# Mutating a nanobody against an Actinomycetes glyoxalase

The target was a glyoxalase from Actinomycetes.

Target sequence: MTTLYVLDIPEFDDLVRVARDTGYGIRSAGDYVEVTADGPLVLARDAVGARPAIWFAALTGGYSGRLVHLDEDELCLDEG

Starting nanobody, numbered sequentially along the chain: QVQLVESGGGSVQAGGSLRLSCAASGNTEYIVLLGWFRQAPGKEREGVAALNRGNGITYYADSVKGRFTVSLDNAKNTVYLQMNSLKPEDTALYYCAAVTLVPATGGRRGELVEYWGQGTQVTVSA

This is the structural model for those sequences.
């Protein structure tokens, strides 16, 4: 189980929508939205539409598992 | 309100080194990310290196891994980019960026805000 803790802020509303549309689990938990995957969790920046510097702040809320990579194009977590 | 001032750019030969600095001022306590982006002529701006202040995670573009190091001096609110083994393809205008988090209050959701410096030129000759 891989979890990304997304700050519940307008700048990440599209990230949460894309995650839900991809089929990841979505749960509100106070100041965070928990995004869960059974296996790898992968989000593409162009699908999310995040501004360049804000994209790299996507991990500010934390995550469970292993950061495989975060680059201009993609965020990838796995179970480690 | 955050202001970013870059310095340390210049011209070097391939194989050389440069160290960029970016001093942040203003409401710096809200900064959660500091990083470096670059834009070469005719290309889109790309992320080079970033440091998430809250969790210490660093990011590097594949093209600079092992050659560039991002670091932060919290007392000076200054982010650095140490650039070693420079190549002509590293030639670009280098921008400092900061992201601040304004927390949620009174039913108002929090927000992230980007701030950008004006850039410092790095030129690497063959």
């Amino acid at each position: 189980m891989t979890t990304l803790y997304v700050l519940d802020i307008p700048e990440f509303d599209d990230l949460v929508r894309v995650a839900r549309d991809t089929g990841y689990g979505i749960r509100s938990a106070g100041d965070y939205v928990e995004v869960t995957a059974d296996g790898p969790l992968v989000l593409a920046r162009d699908a999310v539409g995040a501004r360049p510097a804000i994209w790299f702040a996507a991990l500010t809320g934390g995550y469970s598992g292993r950061l495989v990579h975060l680059d201009e194009d993609e965020l990838c977590l796995d179970e480690g | 309100q955050v202001q970013l001032v870059e310095s340390g750019g210049g011209s070097v030969q391939a194989g050389g080194s440069l160290r960029l600095s970016c001093a942040a001022s203003g409401n710096t306590e809200y900064i959660v990310l500091l990083g470096w982006f670059r834009q070469a002529p005719g290309k889109e701006r790309e992320g080079v290196a970033a440091l998430n202040r809250g969790n210490g995670i660093t990011y590097y573009a594949d093209s600079v891994k092992g050659r560039f190091t991002v670091s932060l001096d919290n007392a000076k609110n200054t982010v650095y980019l140490q650039m070693n083994s420079l190549k002509p393809e590293d030639t670009a205008l280098y921008y400092c960026a900061a992201v601040t988090l304004v927390p949620a209050t009174g039913g108002r959701r929090g927000e992230l805000v980007e701030y950008w410096g004006q850039g410092t030129q790095v030129t690497v000759s063959a």

Every structure and every effect on binding described here was computed rather than measured.

## Variant 1

The binder received leucine in place of Asn52 and arginine in place of Tyr59, both in CDR2. Asn52 had hydrogen-bonded to target Thr60, while Tyr59 had rested against target Phe56, Leu70 and Asp71.

The predicted grip loosened, so the starting design remained the baseline. The leucine met target Leu59, and the arginine touched Phe56 and hydrogen-bonded to the Leu70 backbone. Losing the Thr60 bond may have outweighed these contacts.

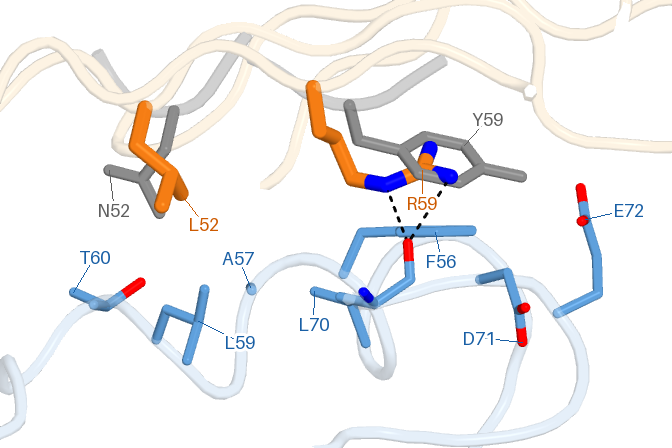
Leucine replacing Asn52 and arginine replacing Tyr59 near target Phe56, Thr60 and Leu70, with old side chains gray, new ones orange and target residues blue. Each close-up shows one of several predicted models, with close polar atoms joined by dashes; a bond that most other predictions lack is treated as absent in the text.

## Variant 2

Phenylalanine went in place of Glu114 in CDR3. The glutamate had lain against target Arg51 and hydrogen-bonded to the backbone of target Ala53 and Ile54.

According to the structural model, binding fell sharply, and no reliable pose emerged. A bulky ring that cannot form those bonds probably suited this polar spot poorly.

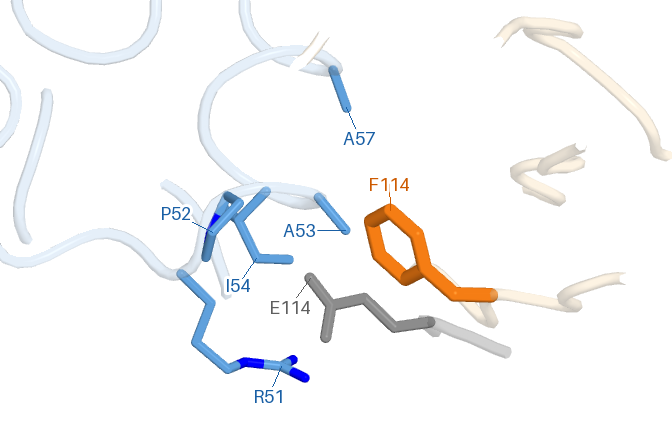
Phenylalanine replacing Glu114 near target Arg51, Ala53 and Ile54.

## Variant 3

This variant had arginine in place of Leu112, a CDR3 residue nestled among target Ile9, Glu11, Phe12 and Ile54.

The modelled complex seemed far more loosely bound, and the binder's placement became uncertain. Burying a charge in this largely hydrophobic pocket was probably costly.

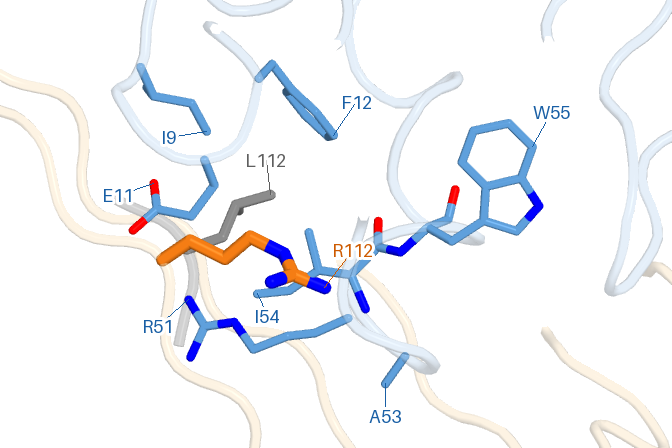
Arginine replacing Leu112, overlaid on the earlier pose near target Ile9, Phe12 and Ile54.

## Variant 4

Next came histidine in place of Glu111, whose negative charge had sat close to that of target Glu11.

According to the prediction, the binder became better at holding the target, and this variant became the baseline. The histidine only grazed target Ile9 and Glu11, so relief of charge repulsion was the likely benefit. Binder Ala50 also gained contact with target Phe56.

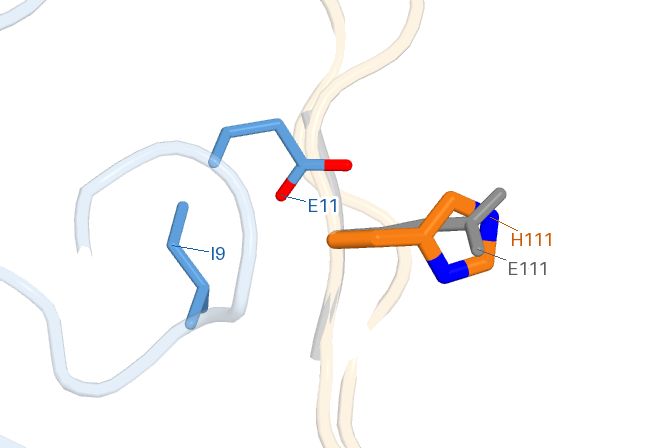
Histidine replacing Glu111 beside target Ile9 and Glu11.

## Variant 5

The binder took glycine in place of Leu33 (CDR1), aspartate in place of Ile57 and asparagine in place of Tyr59. The old side chains had covered target Phe56, Leu59, Tyr63 and Leu70.

The computed grip loosened greatly. Asp57 hydrogen-bonded to target Tyr63 and Asn59 kept the tyrosine's partners, but Gly33 lost contact, and binder Asn52 and Asn55 lost their hydrogen bonds. Stripping away so much nonpolar surface probably unsettled this region.

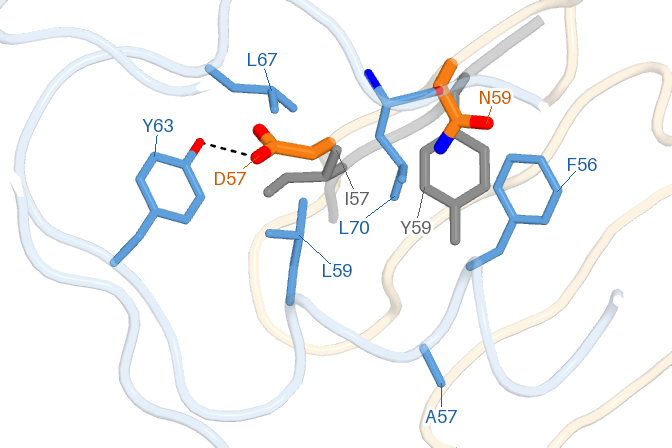
Aspartate replacing Ile57 and asparagine replacing Tyr59 near target Phe56, Tyr63 and Leu70.

## Variant 6

Glutamine went in place of Glu114, which in the current baseline formed a salt bridge with target Arg51.

In the structural model, binding decreased. Glutamine kept the packing and backbone hydrogen bonds at target Ala53 and Ile54 but lost the salt bridge. Since the two side chains are nearly the same shape, the negative charge itself appeared to matter.

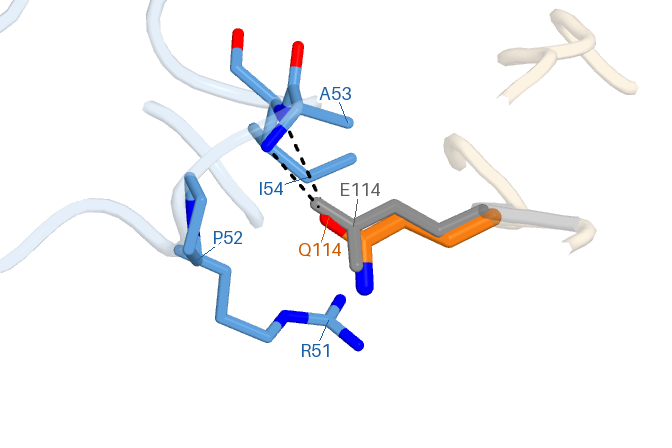
Glutamine replacing Glu114 near target Arg51, Ala53 and Ile54.

## Variant 7

CDR3 received proline in place of Ala97 and asparagine in place of Arg109. The alanine had only brushed target Ala53, while the arginine had formed salt bridges with target Asp8 and Asp13.

The complex was predicted to be much more loosely bound. Asn109 left the interface, although binder Arg108 took over both bridges. Pro97 pressed against target Ala53 and binder Trp116 lost that contact, so the rigid proline may have disturbed the loop's base.

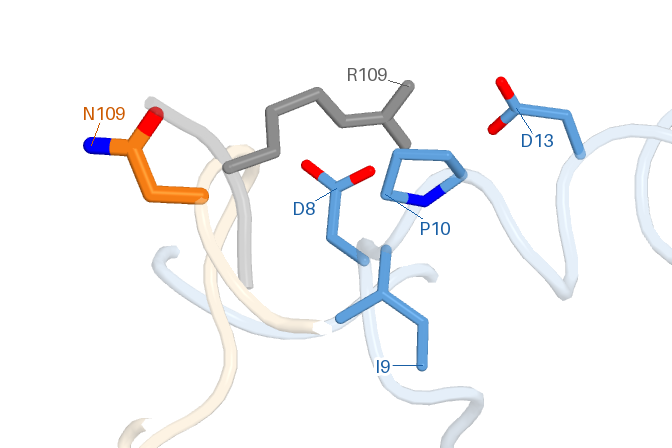
Asparagine replacing Arg109 near target Asp8 and Asp13.

## Variant 8

This variant combined asparagine in place of Val32, tryptophan in place of Leu33 and arginine in place of Leu112. The originals had touched target Thr60, Phe56 and the pocket around Phe12, respectively.

The prediction made the binder far worse at holding the target, with no dependable pose. Arg112 had done the same alone, so little could be learned about the CDR1 mutations.

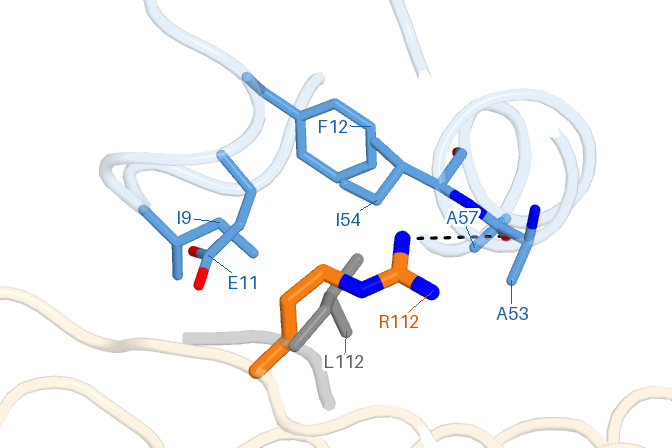
Arginine replacing Leu112 near target Ile9, Phe12 and Ile54.

## Variant 9

Serine went in place of both Asn52, the partner of target Thr60, and Val99, which had leaned on target Ala53 and Ile54.

The modelled grip slackened considerably. Ser99 hydrogen-bonded to the target's Ala53 backbone, but Ser52 made no lasting contact, and binder Phe37 and Trp116 came away from Ala53. The small serines probably left this helical surface poorly covered.

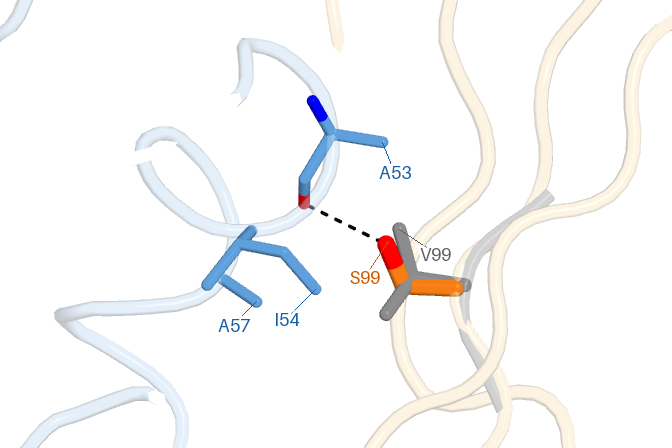
Serine replacing Val99 near target Ala53, Ile54 and Ala57.

## Variant 10

The binder carried isoleucine in place of Arg109, which had touched target Ile9 and Pro10 as well as bridging Asp8 and Asp13.

The structural model left binding essentially unaffected, and the baseline stayed. The isoleucine settled against target Ile9 and Asp31, while binder Arg108 paired with Asp8. That neighboring arginine probably compensated.

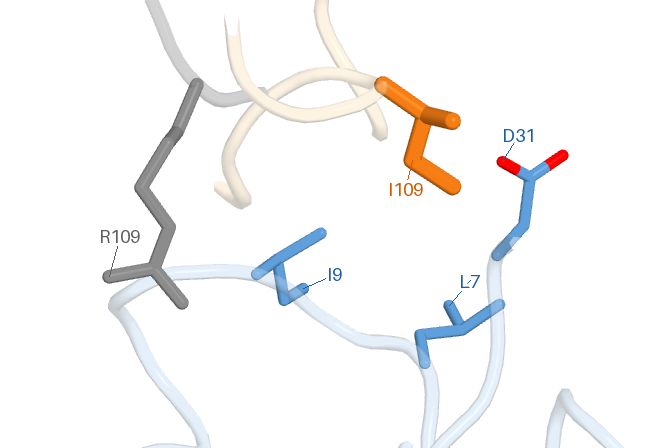
Isoleucine replacing Arg109 near target Ile9 and Asp31, with the old binder overlaid on the new pose.

## Variant 11

CDR3 took isoleucine in place of Val99, asparagine in place of Arg109 and tyrosine in place of Leu112. The old residues had contacted target Ala53, the Asp8/Asp13 pair and the Phe12 pocket, respectively.

The computed complex seemed far more loosely bound. Ile99 and Tyr112 both reached target Ala57, and the tyrosine hydrogen-bonded to target Thr60, which lost its bond to binder Asn52. Asn109 bonded to the target backbone, but nothing replaced the salt bridges. These losses, or crowding around Ala57, may have been responsible.

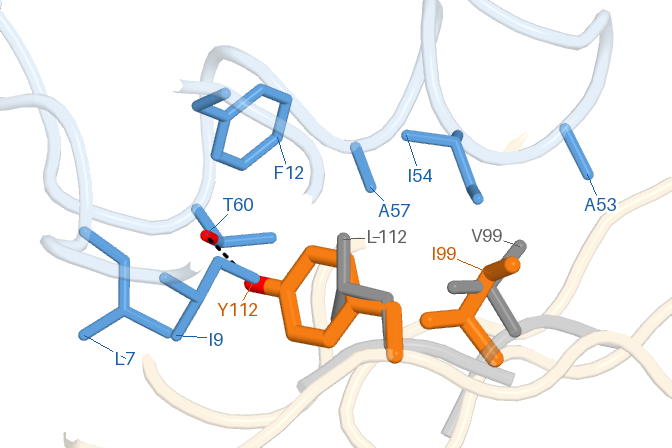
Tyrosine replacing Leu112 and isoleucine replacing Val99 near target Phe12, Ala57 and Thr60.

## Variant 12

The mutations were valine in place of Leu33, lysine in place of Arg109 and valine in place of His111. Leu33 had touched target Phe56, Arg109 had bridged the target's aspartates, and His111 had skimmed its Glu11.

The binder was predicted to be worse at holding the target. Val33 added target Ala57 and Val111 stayed peripheral, while Lys109 shifted to target Asp31, leaving Asp8 to binder Arg108. Binder Val32 and Trp116 lost contacts, but no single cause stood out.

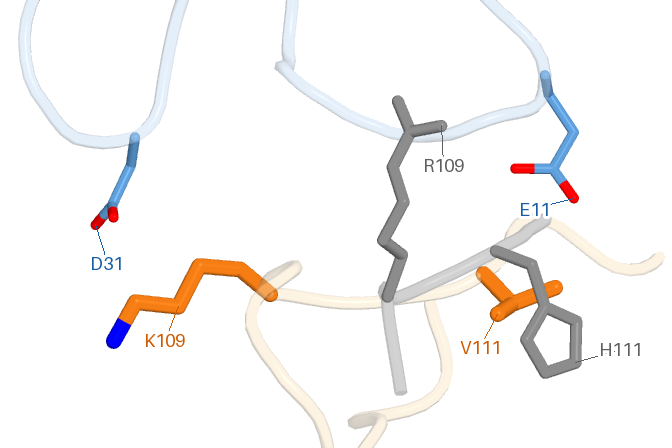
Lysine replacing Arg109 and valine replacing His111 near target Glu11 and Asp31, with the old binder overlaid on the new pose.

## Variant 13

The binder received isoleucine in place of Gly54, leucine in place of Tyr59 and tyrosine in place of Leu112. The glycine had made no consistent contact, Tyr59 had covered target Phe56 and Leu70, and Leu112 had occupied the Phe12 pocket.

The predicted grip tightened, and all three mutations entered the baseline. The new isoleucine met target Thr60, and the leucine kept its predecessor's partners. Tyr112 extended to target Leu7 and Ala57 and hydrogen-bonded to Thr60, this time without breaking binder Asn52's bond. Fuller packing plausibly helped, though no mutation could be credited alone.

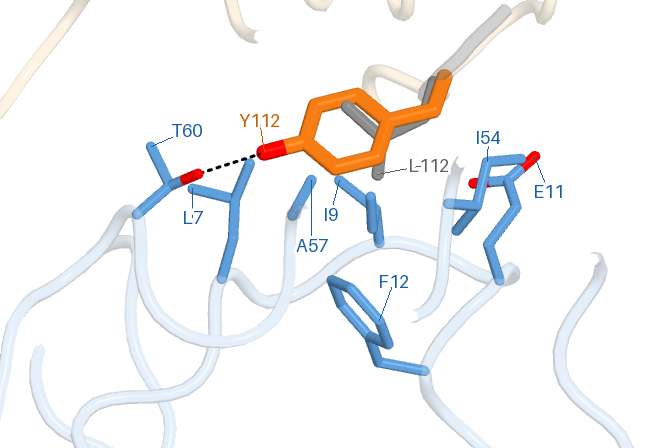
Tyrosine replacing Leu112 among target Leu7, Phe12, Ala57 and Thr60.

## Variant 14

Glutamate went in place of Arg109, reversing the charge that faced target Asp8 and Asp13.

According to the structural model, binding was about the same, so the baseline was kept. Glu109 stayed off the target while binder Arg108 formed both salt bridges. Apparently either loop position could supply the positive charge.

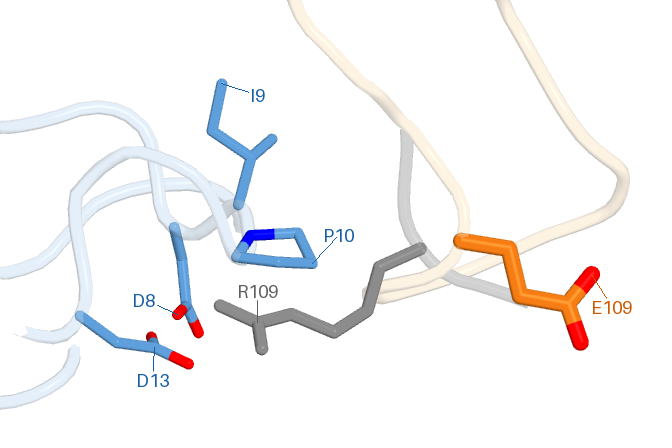
Glutamate replacing Arg109 near target Asp8 and Asp13.

## Variant 15

CDR2 took serine in place of Ile54 and glycine in place of Asn55. The isoleucine had rested on target Thr60, and the asparagine had hydrogen-bonded to the backbone of target Leu59.

The predicted complex seemed much more loosely bound. Neither new residue held a contact, and binder Asn52 and Ile57 also lost their hold on target Thr60 and Leu59. The loop's contacts probably supported one another.

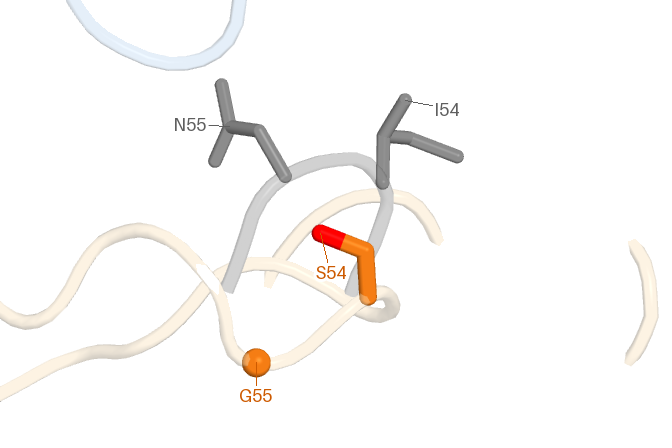
Serine replacing Ile54 and glycine replacing Asn55, with the old binder overlaid on the new pose and no target residue near enough to draw.

## Variant 16

This variant had arginine in place of Asn52, the binder residue hydrogen-bonded to target Thr60.

According to the prediction, the binder became far worse at holding the target. The arginine lay against Thr60 and bonded to the target's Leu59 backbone, but binder Ile54, Asn55 and Ile57 lost their contacts there. The long side chain appeared to displace its own neighbors.

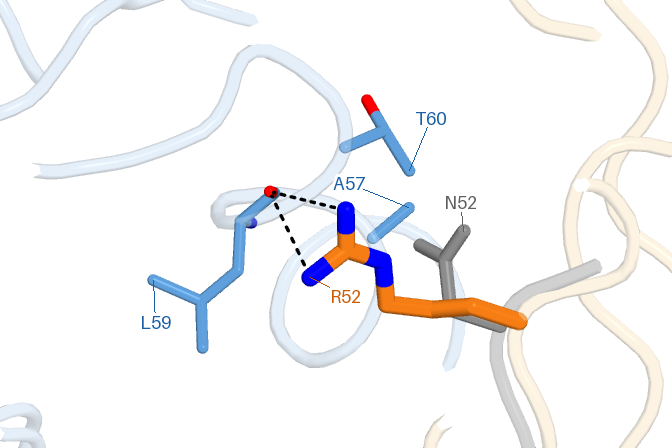
Arginine replacing Asn52 near target Leu59 and Thr60.

## Variant 17

The binder took proline in place of Ile57, which had touched target Leu59, and glutamate in place of the pocket-filling Tyr112.

The computed grip weakened drastically. Pro57 contacted target Leu59 and Tyr63, but binder Asn55 lost its hydrogen bond. Glu112 no longer reached target Leu7, Phe12, Ala57 or Thr60. An acid in a greasy pocket beside target Glu11 was probably unfavorable, and the proline may have added strain.

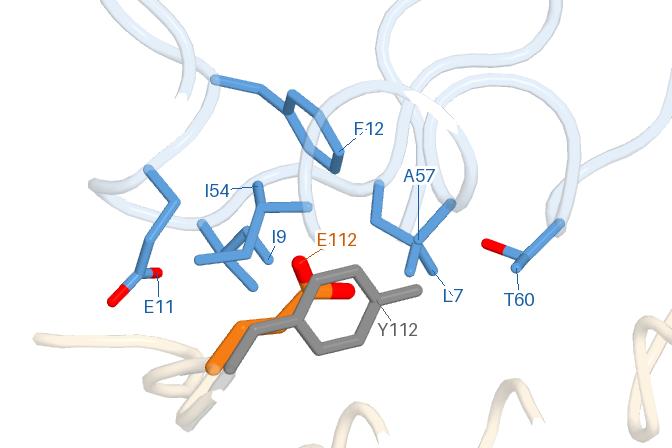
Glutamate replacing Tyr112 near target Glu11, Phe12 and Ile54.

## Variant 18

Glutamine went in place of His111, which had lightly brushed target Ile9, Pro10 and Glu11, and asparagine in place of Tyr112 in the adjoining pocket.

Modelled binding decreased steeply, leaving no trustworthy pose. The small, polar Asn112 was the likelier cause, given its hydrophobic surroundings, though it was not tested alone.

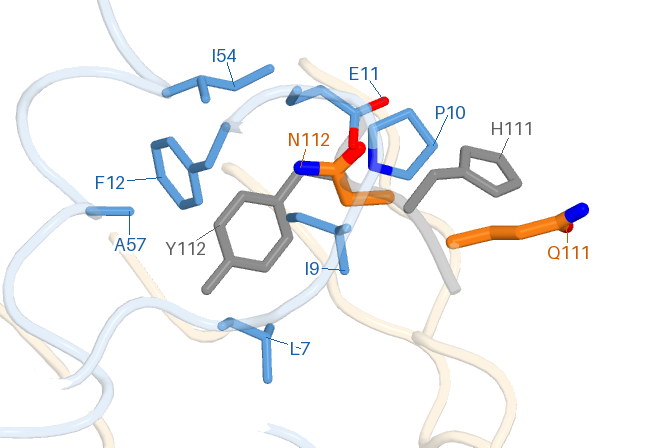
Glutamine replacing His111 and asparagine replacing Tyr112, overlaid on the earlier pose near target Ile9, Glu11 and Phe12.

## Variant 19

The binder received threonine in place of Leu59, which had touched target Phe56 and Leu70, and phenylalanine in place of Tyr112, which had filled the pocket and bonded to target Thr60.

The modelled complex seemed more tightly bound, and both mutations were kept. Thr59 retained the same partners. Phe112 preserved the ring's packing and the backbone bond to target Glu11, giving up only the Thr60 hydrogen bond. The hydroxyl thus looked dispensable, although the contacts did not clearly explain the gain.

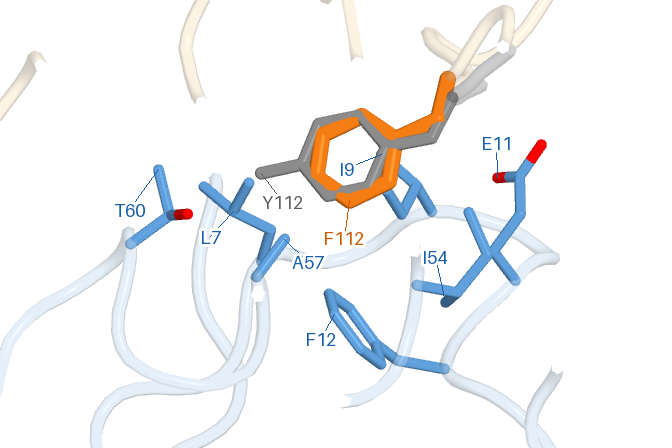
Phenylalanine replacing Tyr112 among target Leu7, Ile9, Phe12 and Ala57.

## What this target wants from a binder

Variant 19 was the best design overall, predicted to bind far better than the starting nanobody and with a confidently modelled interface. It differed from the start at Ile54, Thr59, His111 and Phe112.

Final sequence: QVQLVESGGGSVQAGGSLRLSCAASGNTEYIVLLGWFRQAPGKEREGVAALNRINGITTYADSVKGRFTVSLDNAKNTVYLQMNSLKPEDTALYYCAAVTLVPATGGRRGHFVEYWGQGTQVTVSA

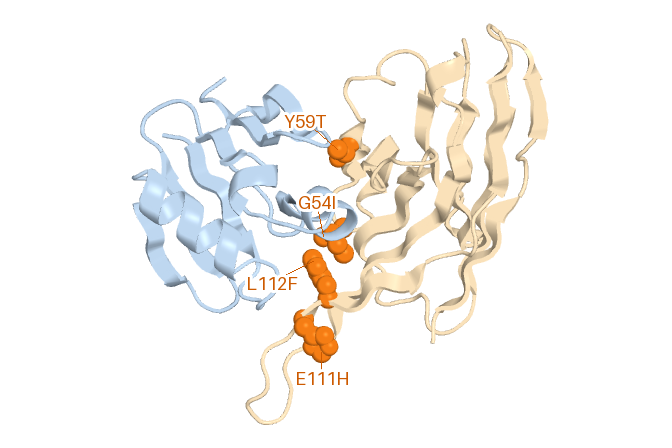
The final complex, with the target pale blue, the binder pale orange and side chains that differ from the start as orange spheres.

In CDR3, the predictions favored a large hydrophobic side chain at binder position 112, with phenylalanine in the best design filling the pocket of target Leu7, Ile9, Phe12, Ile54 and Ala57. They also favored glutamate at 114, opposite target Arg51. Position 109 tolerated very different residues when binder Arg108 could step in to pair with target Asp8.

In CDR2, they favored binder Asn52 and Asn55, hydrogen-bonded to target Thr60 and the Leu59 backbone, flanked by isoleucines at 54 and 57. Binder position 59 could cover target Phe56 and Leu70 without being aromatic. The best designs also retained nonpolar Leu33, Phe37 and Val99 against the target's helix around Ala53 and Phe56.

The predictions argued against charged or small polar residues at binder position 112, an acid at 111 beside target Glu11, losing the charge at 114, and either lengthening Asn52 or shrinking the side chains around it.